# Antibody Fv variants against a Rhodobacterales AsnC family transcriptional regulator

Target, an AsnC family transcriptional regulator (possibly one domain of it): MSTCLFIQIRCKPGTTYKVAEDIARREIHSEMYSTSGDYDLLMKLYVPSDEDVGKYVNDNLLVVKGIERSLTTMTYKVF

Starting Fv, with the heavy chain (HC) and light chain (LC) each numbered sequentially: VH: EVQLVESGGGLVQPGGSLRLSCAASGYRLETHWNNWVRQAPGKGLEWVGRIHPILGNTQYSGKFKGRFTISADTSKNTAYLQMNSLRAEDTAVYYCARNNTEPDGGGLVWGQGTLVTVSS VL: DIQMTQSPSSLSASVGDRVTITCRSSQSLVDPFGFTFLEWYQQKPGKAPKLLIYKVSDLQSGVPSRFSGSGSGTDFTLTISSLQPEDFATYYCFQFSSDPKTFGQGTKVEIK

Predicted starting complex, target first:
């Protein structure tokens, strides 16, 4: 069973394309979009439910240069 | 330093099986796509498939028709290629390779390869 | 599946020559963000492939500036502006915009 994650990413000014390229090269998302508002990117990602999501995101996403902050929304049930 | 070391190649008869290992160091294998690529003697490069252990995904080239299985043992930081029902045309050097995640670069990070010979 | 077709399959050239190798994909390699994940590798006998060019035209660190890449969509070119003795090798284009990942069949560059 896997958990669907939504991750909003705020990038340093002028870095959104480089951040998006780095994430795309990692091929870890199922979907990714540029967005307006307080965040610059929205991505969808699936991780097995018993995995340490926080460690995965920290070790493999937040190391991308140009990310200022992120907001991870975990999901539990599909309706 | 990132390193990938393949092992387990050798001589095997047609119809036999062999399991190749790709021992990773310098990074956590479970958090990256790990690819297998092969090259028959005198021939071109051929992508076999890949695994992302944490995401639980595997992908294969259709050419192998379920004869090859890719897996990982995260406790050993090692990926595997299980090859069954081997044929002469499976004779090749088998490479493992990881997607590059360093900034300001691209491509795959390759191991040295291990030779599999399928012959009577 | 995306098929990658290189031309020529082999060529003979002299040191100092300008060499052009082409690669055609059966589908566009451009992703929704406009990135093109097309790479060029060099391989010498008994060695793993070495990355030369990524993202169509970006030169990998440590690769001589006589190598260049160009193209868009489905048509791509690797150029060696002045061939050197160490450039005699086999060259592959590679796409990783979608699975299965695919290589071109290779272009062997030999000394004339």
């Amino acid at each position: 069973m896997s958990t669907c994650l939504f991750i909003q990413i705020r990038c340093k000014p002028g870095t959104t394309y480089k951040v998006a390229e780095d994430i795309a090269r990692r091929e870890i998302h199922s979907e990714m979009y540029s967005t307006s508002g307080d965040y610059d990117l929205l991505m969808k990602l699936y991780v097995p439910s018993d995995e340490d999501v926080g460690k995965y995101v920290n070790d493999n996403l937040l190391v991308v240069k140009g990310i200022e902050r992120s907001l991870t929304t975990m999901t539990y049930k599909v309706f | 330093e990132v390193q990938l070391v393949e092992s387990g190649g050798g001589l095997v008869q047609p119809g036999g099986s062999l399991r190749l290992s790709c021992a990773a160091s310098g990074y956590r294998l479970e958090t990256h796509w790990n690819n297998w690529v092969r090259q028959a003697p005198g021939k071109g490069l051929e992508w076999v498939g890949r695994i992302h252990p944490i995401l639980g995904n595997t992908q294969y080239s259709g050419k192998f028709k379920g004869r090859f299985t890719i897996s990982a043992d995260t406790s050993k930081n090692t990926a595997y290629l299980q090859m069954n029902s081997l044929r002469a045309e499976d004779t090749a050097v088998y490479y493992c390779a990881r997607n590059n995640t360093e900034p300001d670069g691209g491509g795959l990070v390759w191991g040295q390869g291990t030779l599999v010979t399928v012959s009577s | 599946d995306i098929q990658m077709t290189q031309s020529p399959s082999s060529l003979s050239a002299s040191v100092g020559d300008r060499v052009t190798i082409t690669c055609r994909s059966s589908q566009s390699l451009v992703d929704p963000f406009g990135f093109t994940f097309l790479e060029w590798y060099q391989q010498k006998p008994g060695k793993a492939p070495k990355l030369l060019i990524y993202k169509v035209s970006d030169l990998q660190s440590g690769v001589p500036s006589r190598f260049s890449g160009s193209g868009s969509g489905t048509d791509f070119t690797l150029t060696i502006s002045s061939l050197q003795p160490e450039d005699f090798a086999t060259y592959y284009c590679f796409q990783f915009s979608s699975d299965p990942k695919t290589f071109g069949q290779g272009t062997k560059v030999e000394i004339k």

All structures and binding effects here were computed, not measured, and would need to be confirmed by experiment.

## CDR-H3 and the LC contacts along target Y17 to E27

HC E102L replaced a CDR-H3 glutamate that only grazed target R25. Predicted affinity fell sharply, and the starting Fv remained the working design. The variant could not be placed reliably on the target. So faint a contact hardly explained the loss, although a negative charge may have been useful near target R25 and R26.

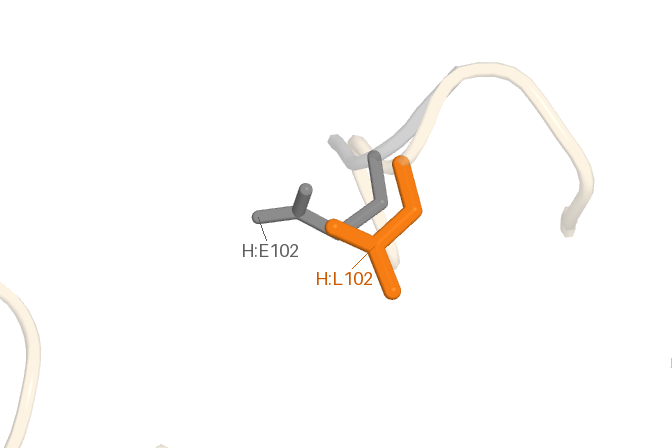
HC E102L is overlaid on the earlier pose, with the old side chain gray and the new one orange; target residues, blue in close-ups, are too distant to appear here. Each close-up shows one of several predicted models, with close polar atoms joined by dashes; the text goes by what most predictions agree on, which may be fewer bonds.

In CDR-L3, LC F96M put a flexible methionine in place of a ring that rested against target R25 and E27. Predicted affinity was essentially unchanged, and the mutation was not kept. The methionine only brushed target E27, HC N99 lost its hydrogen bond to the backbone of target R25, and HC E30 came near the like charge of target D50. The ring's packing apparently contributed little.

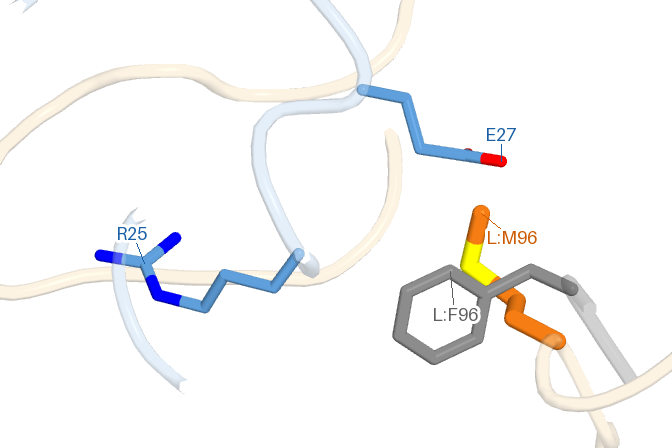
LC F96M is shown with target R25 and E27.

LC F35L shortened a CDR-L1 side chain that lay across target Y17, A20, E21 and A24. This variant was far inferior by the score and was dropped. No dependable pose emerged. The small alanines probably left a shallow patch on the target helix that a broad, flat ring could cover and a branched leucine could not.

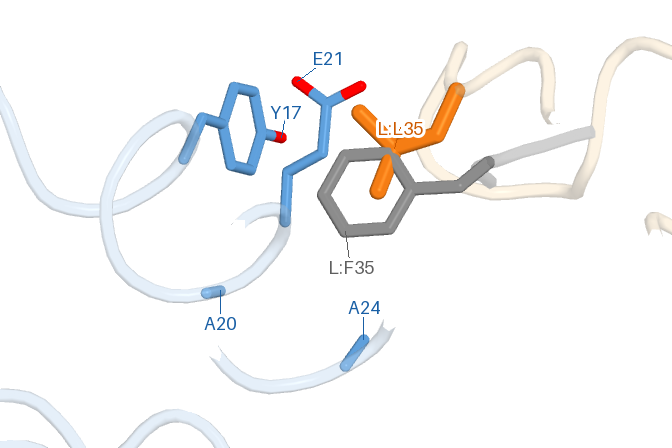
LC F35L appears beside target Y17, A20, E21 and A24.

## CDR-H1 and CDR-L3

HC T31F introduced an aromatic ring in CDR-H1, where threonine had touched target Y56 and N60. By the score it was level with the working design, which kept its threonine. The phenylalanine contacted only target Y56, and HC N99 lost its hydrogen bonds to target E27 and the R25 backbone. Any benefit from the larger hydrophobic surface may have been offset by these losses.

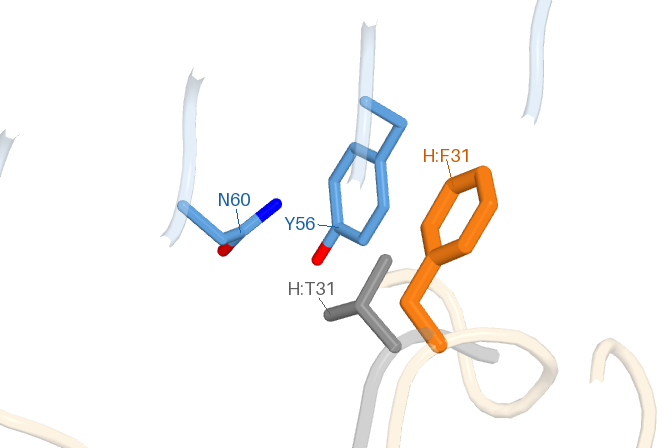
HC T31F is drawn with target Y56 and N60.

LC F96L swapped the CDR-L3 ring lying on target R25 and E27 for leucine. Predicted affinity held about steady, and phenylalanine stayed. Leucine made no lasting contact with the target. The bond from HC N99 to the target R25 backbone disappeared, while the backbone of HC P103 gained one to target R26. As with methionine, the result suggested that direct packing from this position was dispensable.

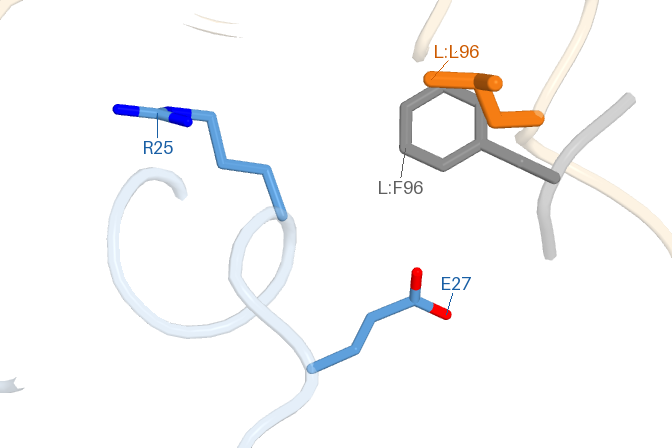
LC F96L is seen next to target R25 and E27.

## The CDR3 loops around target R25, R26, E27 and K65

HC N100S trimmed a CDR-H3 asparagine that made only glancing contact with target R25. Predicted affinity rose, and this variant became the working design. Serine in turn only skimmed target R26, so direct contacts did not account for the gain. A smaller side chain may have let the loop settle more comfortably against the target.

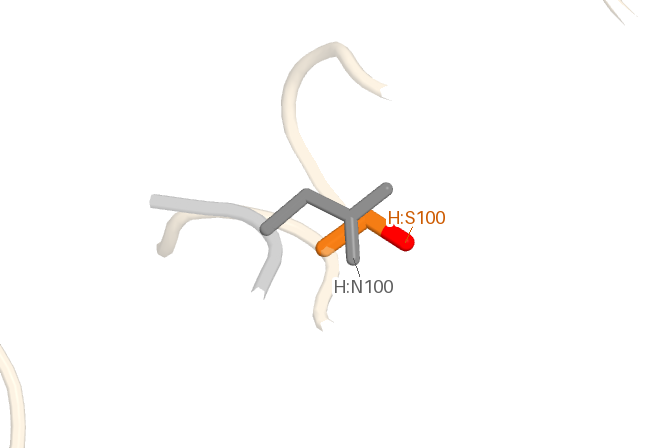
HC N100S is shown with the old binder overlaid on the new pose and no target residue near enough to draw.

HC D104E lengthened by one carbon a CDR-H3 side chain that formed a salt bridge with target K65. The variant was neither superior nor inferior by the score and was not carried forward. Glutamate preserved the bridge and also lay against the lysine. Lysine is long and flexible, which probably let it pair with either acid.

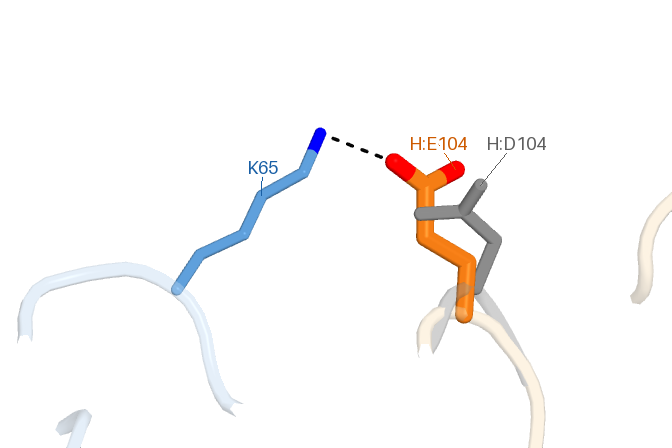
HC D104E is pictured with target K65.

HC D104S exchanged the same aspartate, the partner of target K65, for a small neutral residue. A steep fall in predicted affinity followed, so aspartate was retained. The modelled complex was too uncertain for its contacts to be read. Together with the glutamate result, this suggested that the negative charge mattered more than the exact length of the side chain.

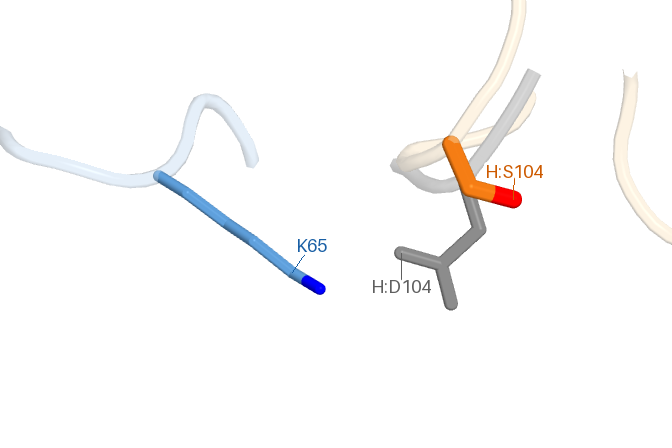
HC D104S is superimposed on the earlier pose beside target K65.

HC G105Y placed a large ring on a CDR-H3 glycine whose backbone hydrogen-bonded to target R25. The variant proved far inferior by the score and was discarded. It had no well-defined position on the target. Glycine permits close approach and backbone angles that other residues disfavor, so tyrosine may have crowded the interface or distorted the loop.

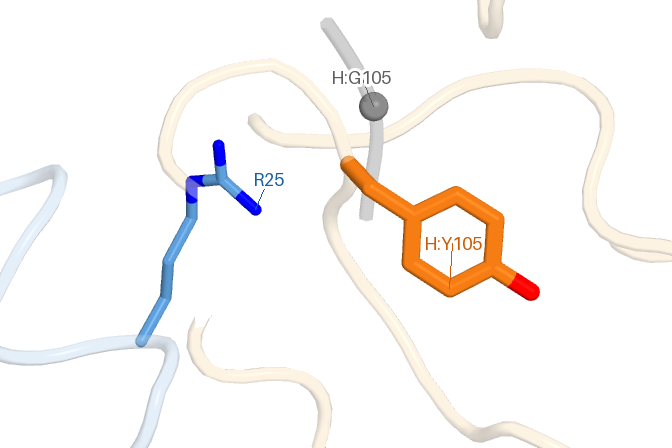
HC G105Y is laid over the earlier pose with target R25.

HC N99Y removed a CDR-H3 amide that hydrogen-bonded to both target E27 and the backbone of target R25. Predicted affinity fell, and asparagine stayed in the working design. Tyrosine leaned on target R26 and E27 but made neither bond. Nearby contacts also rearranged: HC H32, for example, gained packing on target I28 and lost a hydrogen bond to target N60. The added packing probably could not replace well-placed polar bonds.

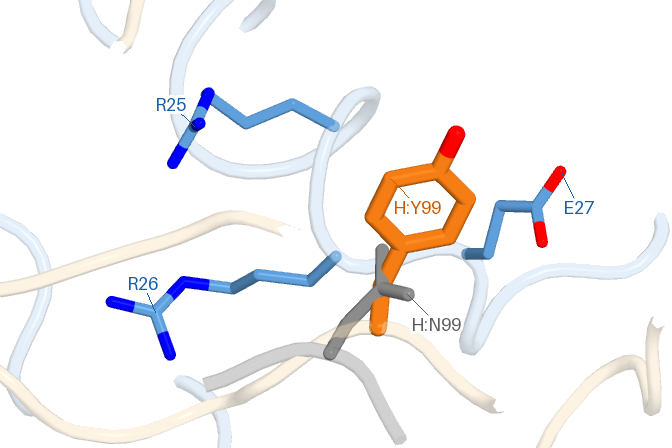
HC N99Y is displayed with target R25, R26 and E27.

LC F96K brought a positive charge to the CDR-L3 site where phenylalanine met target R25 and E27. It was inferior by the score and was not adopted. Lysine touched both residues only lightly. Elsewhere, the changes included a new salt bridge from HC R28 to target E51 and the loss of hydrogen bonds from HC T31 to target Y56 and from HC N99 to target R25. Since methionine and leucine had been tolerated despite losing the ring's packing, charge was the likelier problem, perhaps through repulsion from target R25.

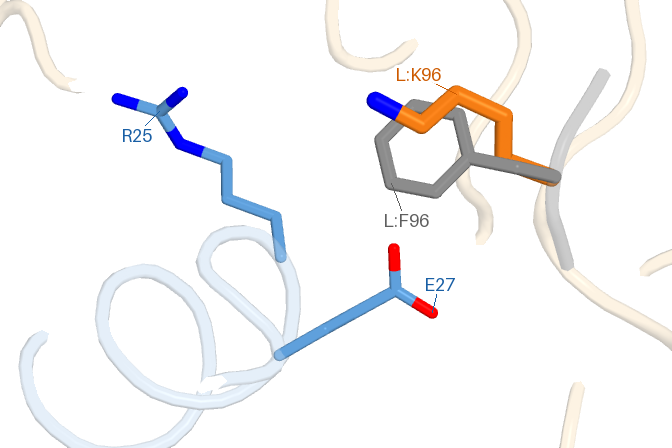
LC F96K is shown alongside target R25 and E27.

HC S100M enlarged the CDR-H3 serine that lay just within reach of target R26. Predicted affinity fell a long way, and serine was kept. No trustworthy pose was obtained. With serine ahead of asparagine and methionine far behind, this position seemed to favor a small polar residue, possibly for lack of room.

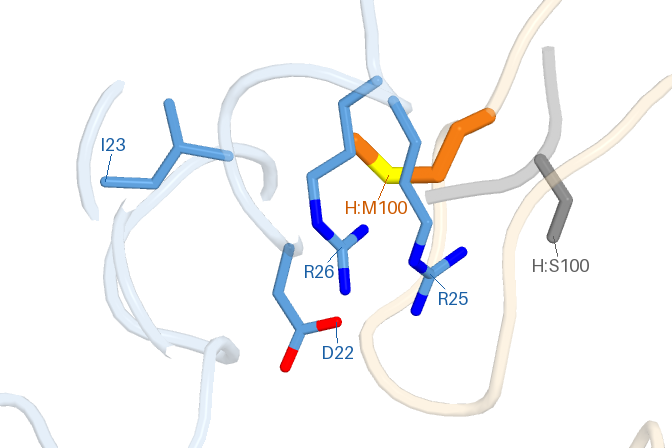
HC S100M is overlaid on the earlier pose among target D22, I23, R25 and R26.

## CDR-H1 and CDR-H2 around target E27 to S30 and Y46 to P48

HC W33T replaced a bulky CDR-H1 tryptophan that, in the working design, rested on target E27. The variant was superior by the score and became the working design, now HC W33T + N100S. Threonine hydrogen-bonded to the backbone of target E27, as tryptophan had done in the starting Fv. New packing appeared between HC H32 and target I28, HC N99 and target E27, and HC T101 and target R26. Removing bulk probably allowed these neighbors to move closer.

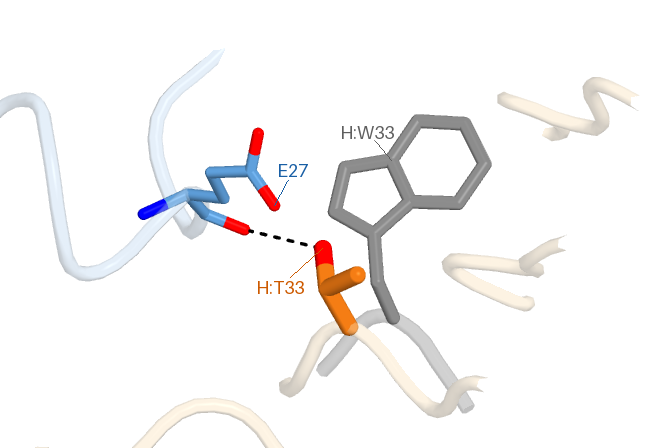
HC W33T is drawn next to target E27.

HC I54S substituted a small polar residue for a CDR-H2 isoleucine nestled against target Y46, V47 and P48. The fall in predicted affinity was large, and isoleucine remained. The binder shifted, leaving serine against target Y56 and hydrogen-bonded to target N60. HC T33 gained hydrogen bonds, but HC R28 and E30 came away from target P48, and HC R28 lost its salt bridge to target D50. Isoleucine likely served as a hydrophobic anchor on this target strand.

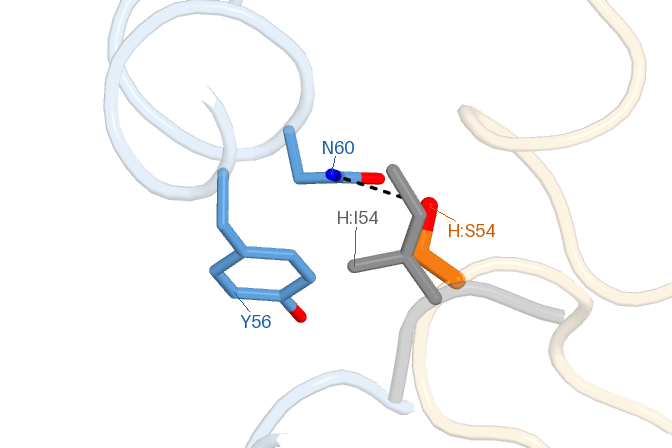
HC I54S is shown with target Y56 and N60, the old binder overlaid on the new pose.

HC N57R extended a CDR-H2 asparagine that had no consistent contact with the target. Predicted affinity rose, and the mutation joined the working design. Arginine formed hydrogen bonds to the backbone of target H29 and S30. Its length probably carried hydrogen-bond donors across a gap that asparagine could not span.

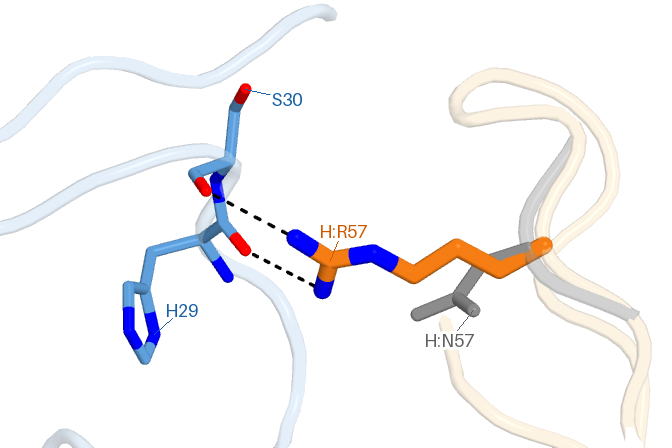
HC N57R appears with target H29 and S30.

## The interface as a whole

The best design was HC W33T + N57R + N100S, with the LC unchanged. It was far superior to the starting Fv by the score, and its interface was predicted with confidence.

Final Fv: VH: EVQLVESGGGLVQPGGSLRLSCAASGYRLETHTNNWVRQAPGKGLEWVGRIHPILGRTQYSGKFKGRFTISADTSKNTAYLQMNSLRAEDTAVYYCARNSTEPDGGGLVWGQGTLVTVSS VL: DIQMTQSPSSLSASVGDRVTITCRSSQSLVDPFGFTFLEWYQQKPGKAPKLLIYKVSDLQSGVPSRFSGSGSGTDFTLTISSLQPEDFATYYCFQFSSDPKTFGQGTKVEIK

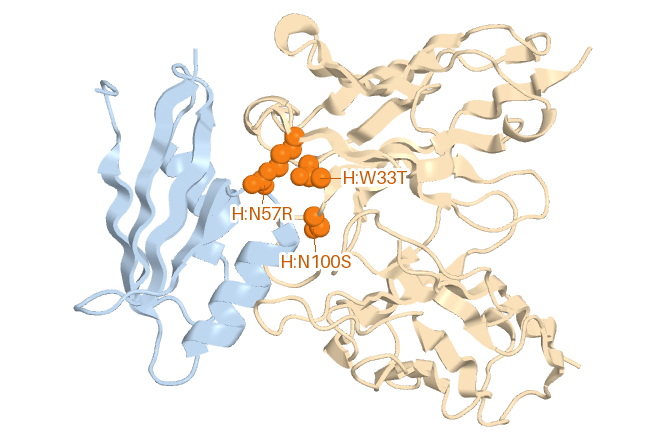
The whole final complex is shown with the target pale blue, the binder pale orange and the side chains of HC W33T + N57R + N100S as orange spheres.

The predictions favored a binder that surrounded target R25, R26 and E27 with polar partners. HC R50 and LC K101 supplied positive charges for target E27, while HC T33, HC N99 and the CDR-H3 backbone hydrogen-bonded to this stretch. Compact residues suited this center: threonine at HC 33, asparagine at HC 99, serine at HC 100 and glycine at HC 105.

Around it, they favored an aromatic ring at LC 35 on the target helix, a hydrophobic side chain at HC 54 against target Y46 to P48, and a long hydrogen-bond donor at HC 57. Acids were preferred at HC 102 and HC 104, although the salt bridge from HC 104 to target K65 was not among the final design's modelled contacts.

HC 31 tolerated phenylalanine and LC 96 tolerated other hydrophobic residues, without gain. The changes to avoid, according to the predictions, were added bulk at HC 99, 100 or 105, loss of either CDR-H3 acid, smaller side chains at LC 35 or HC 54, and a positive charge at LC 96.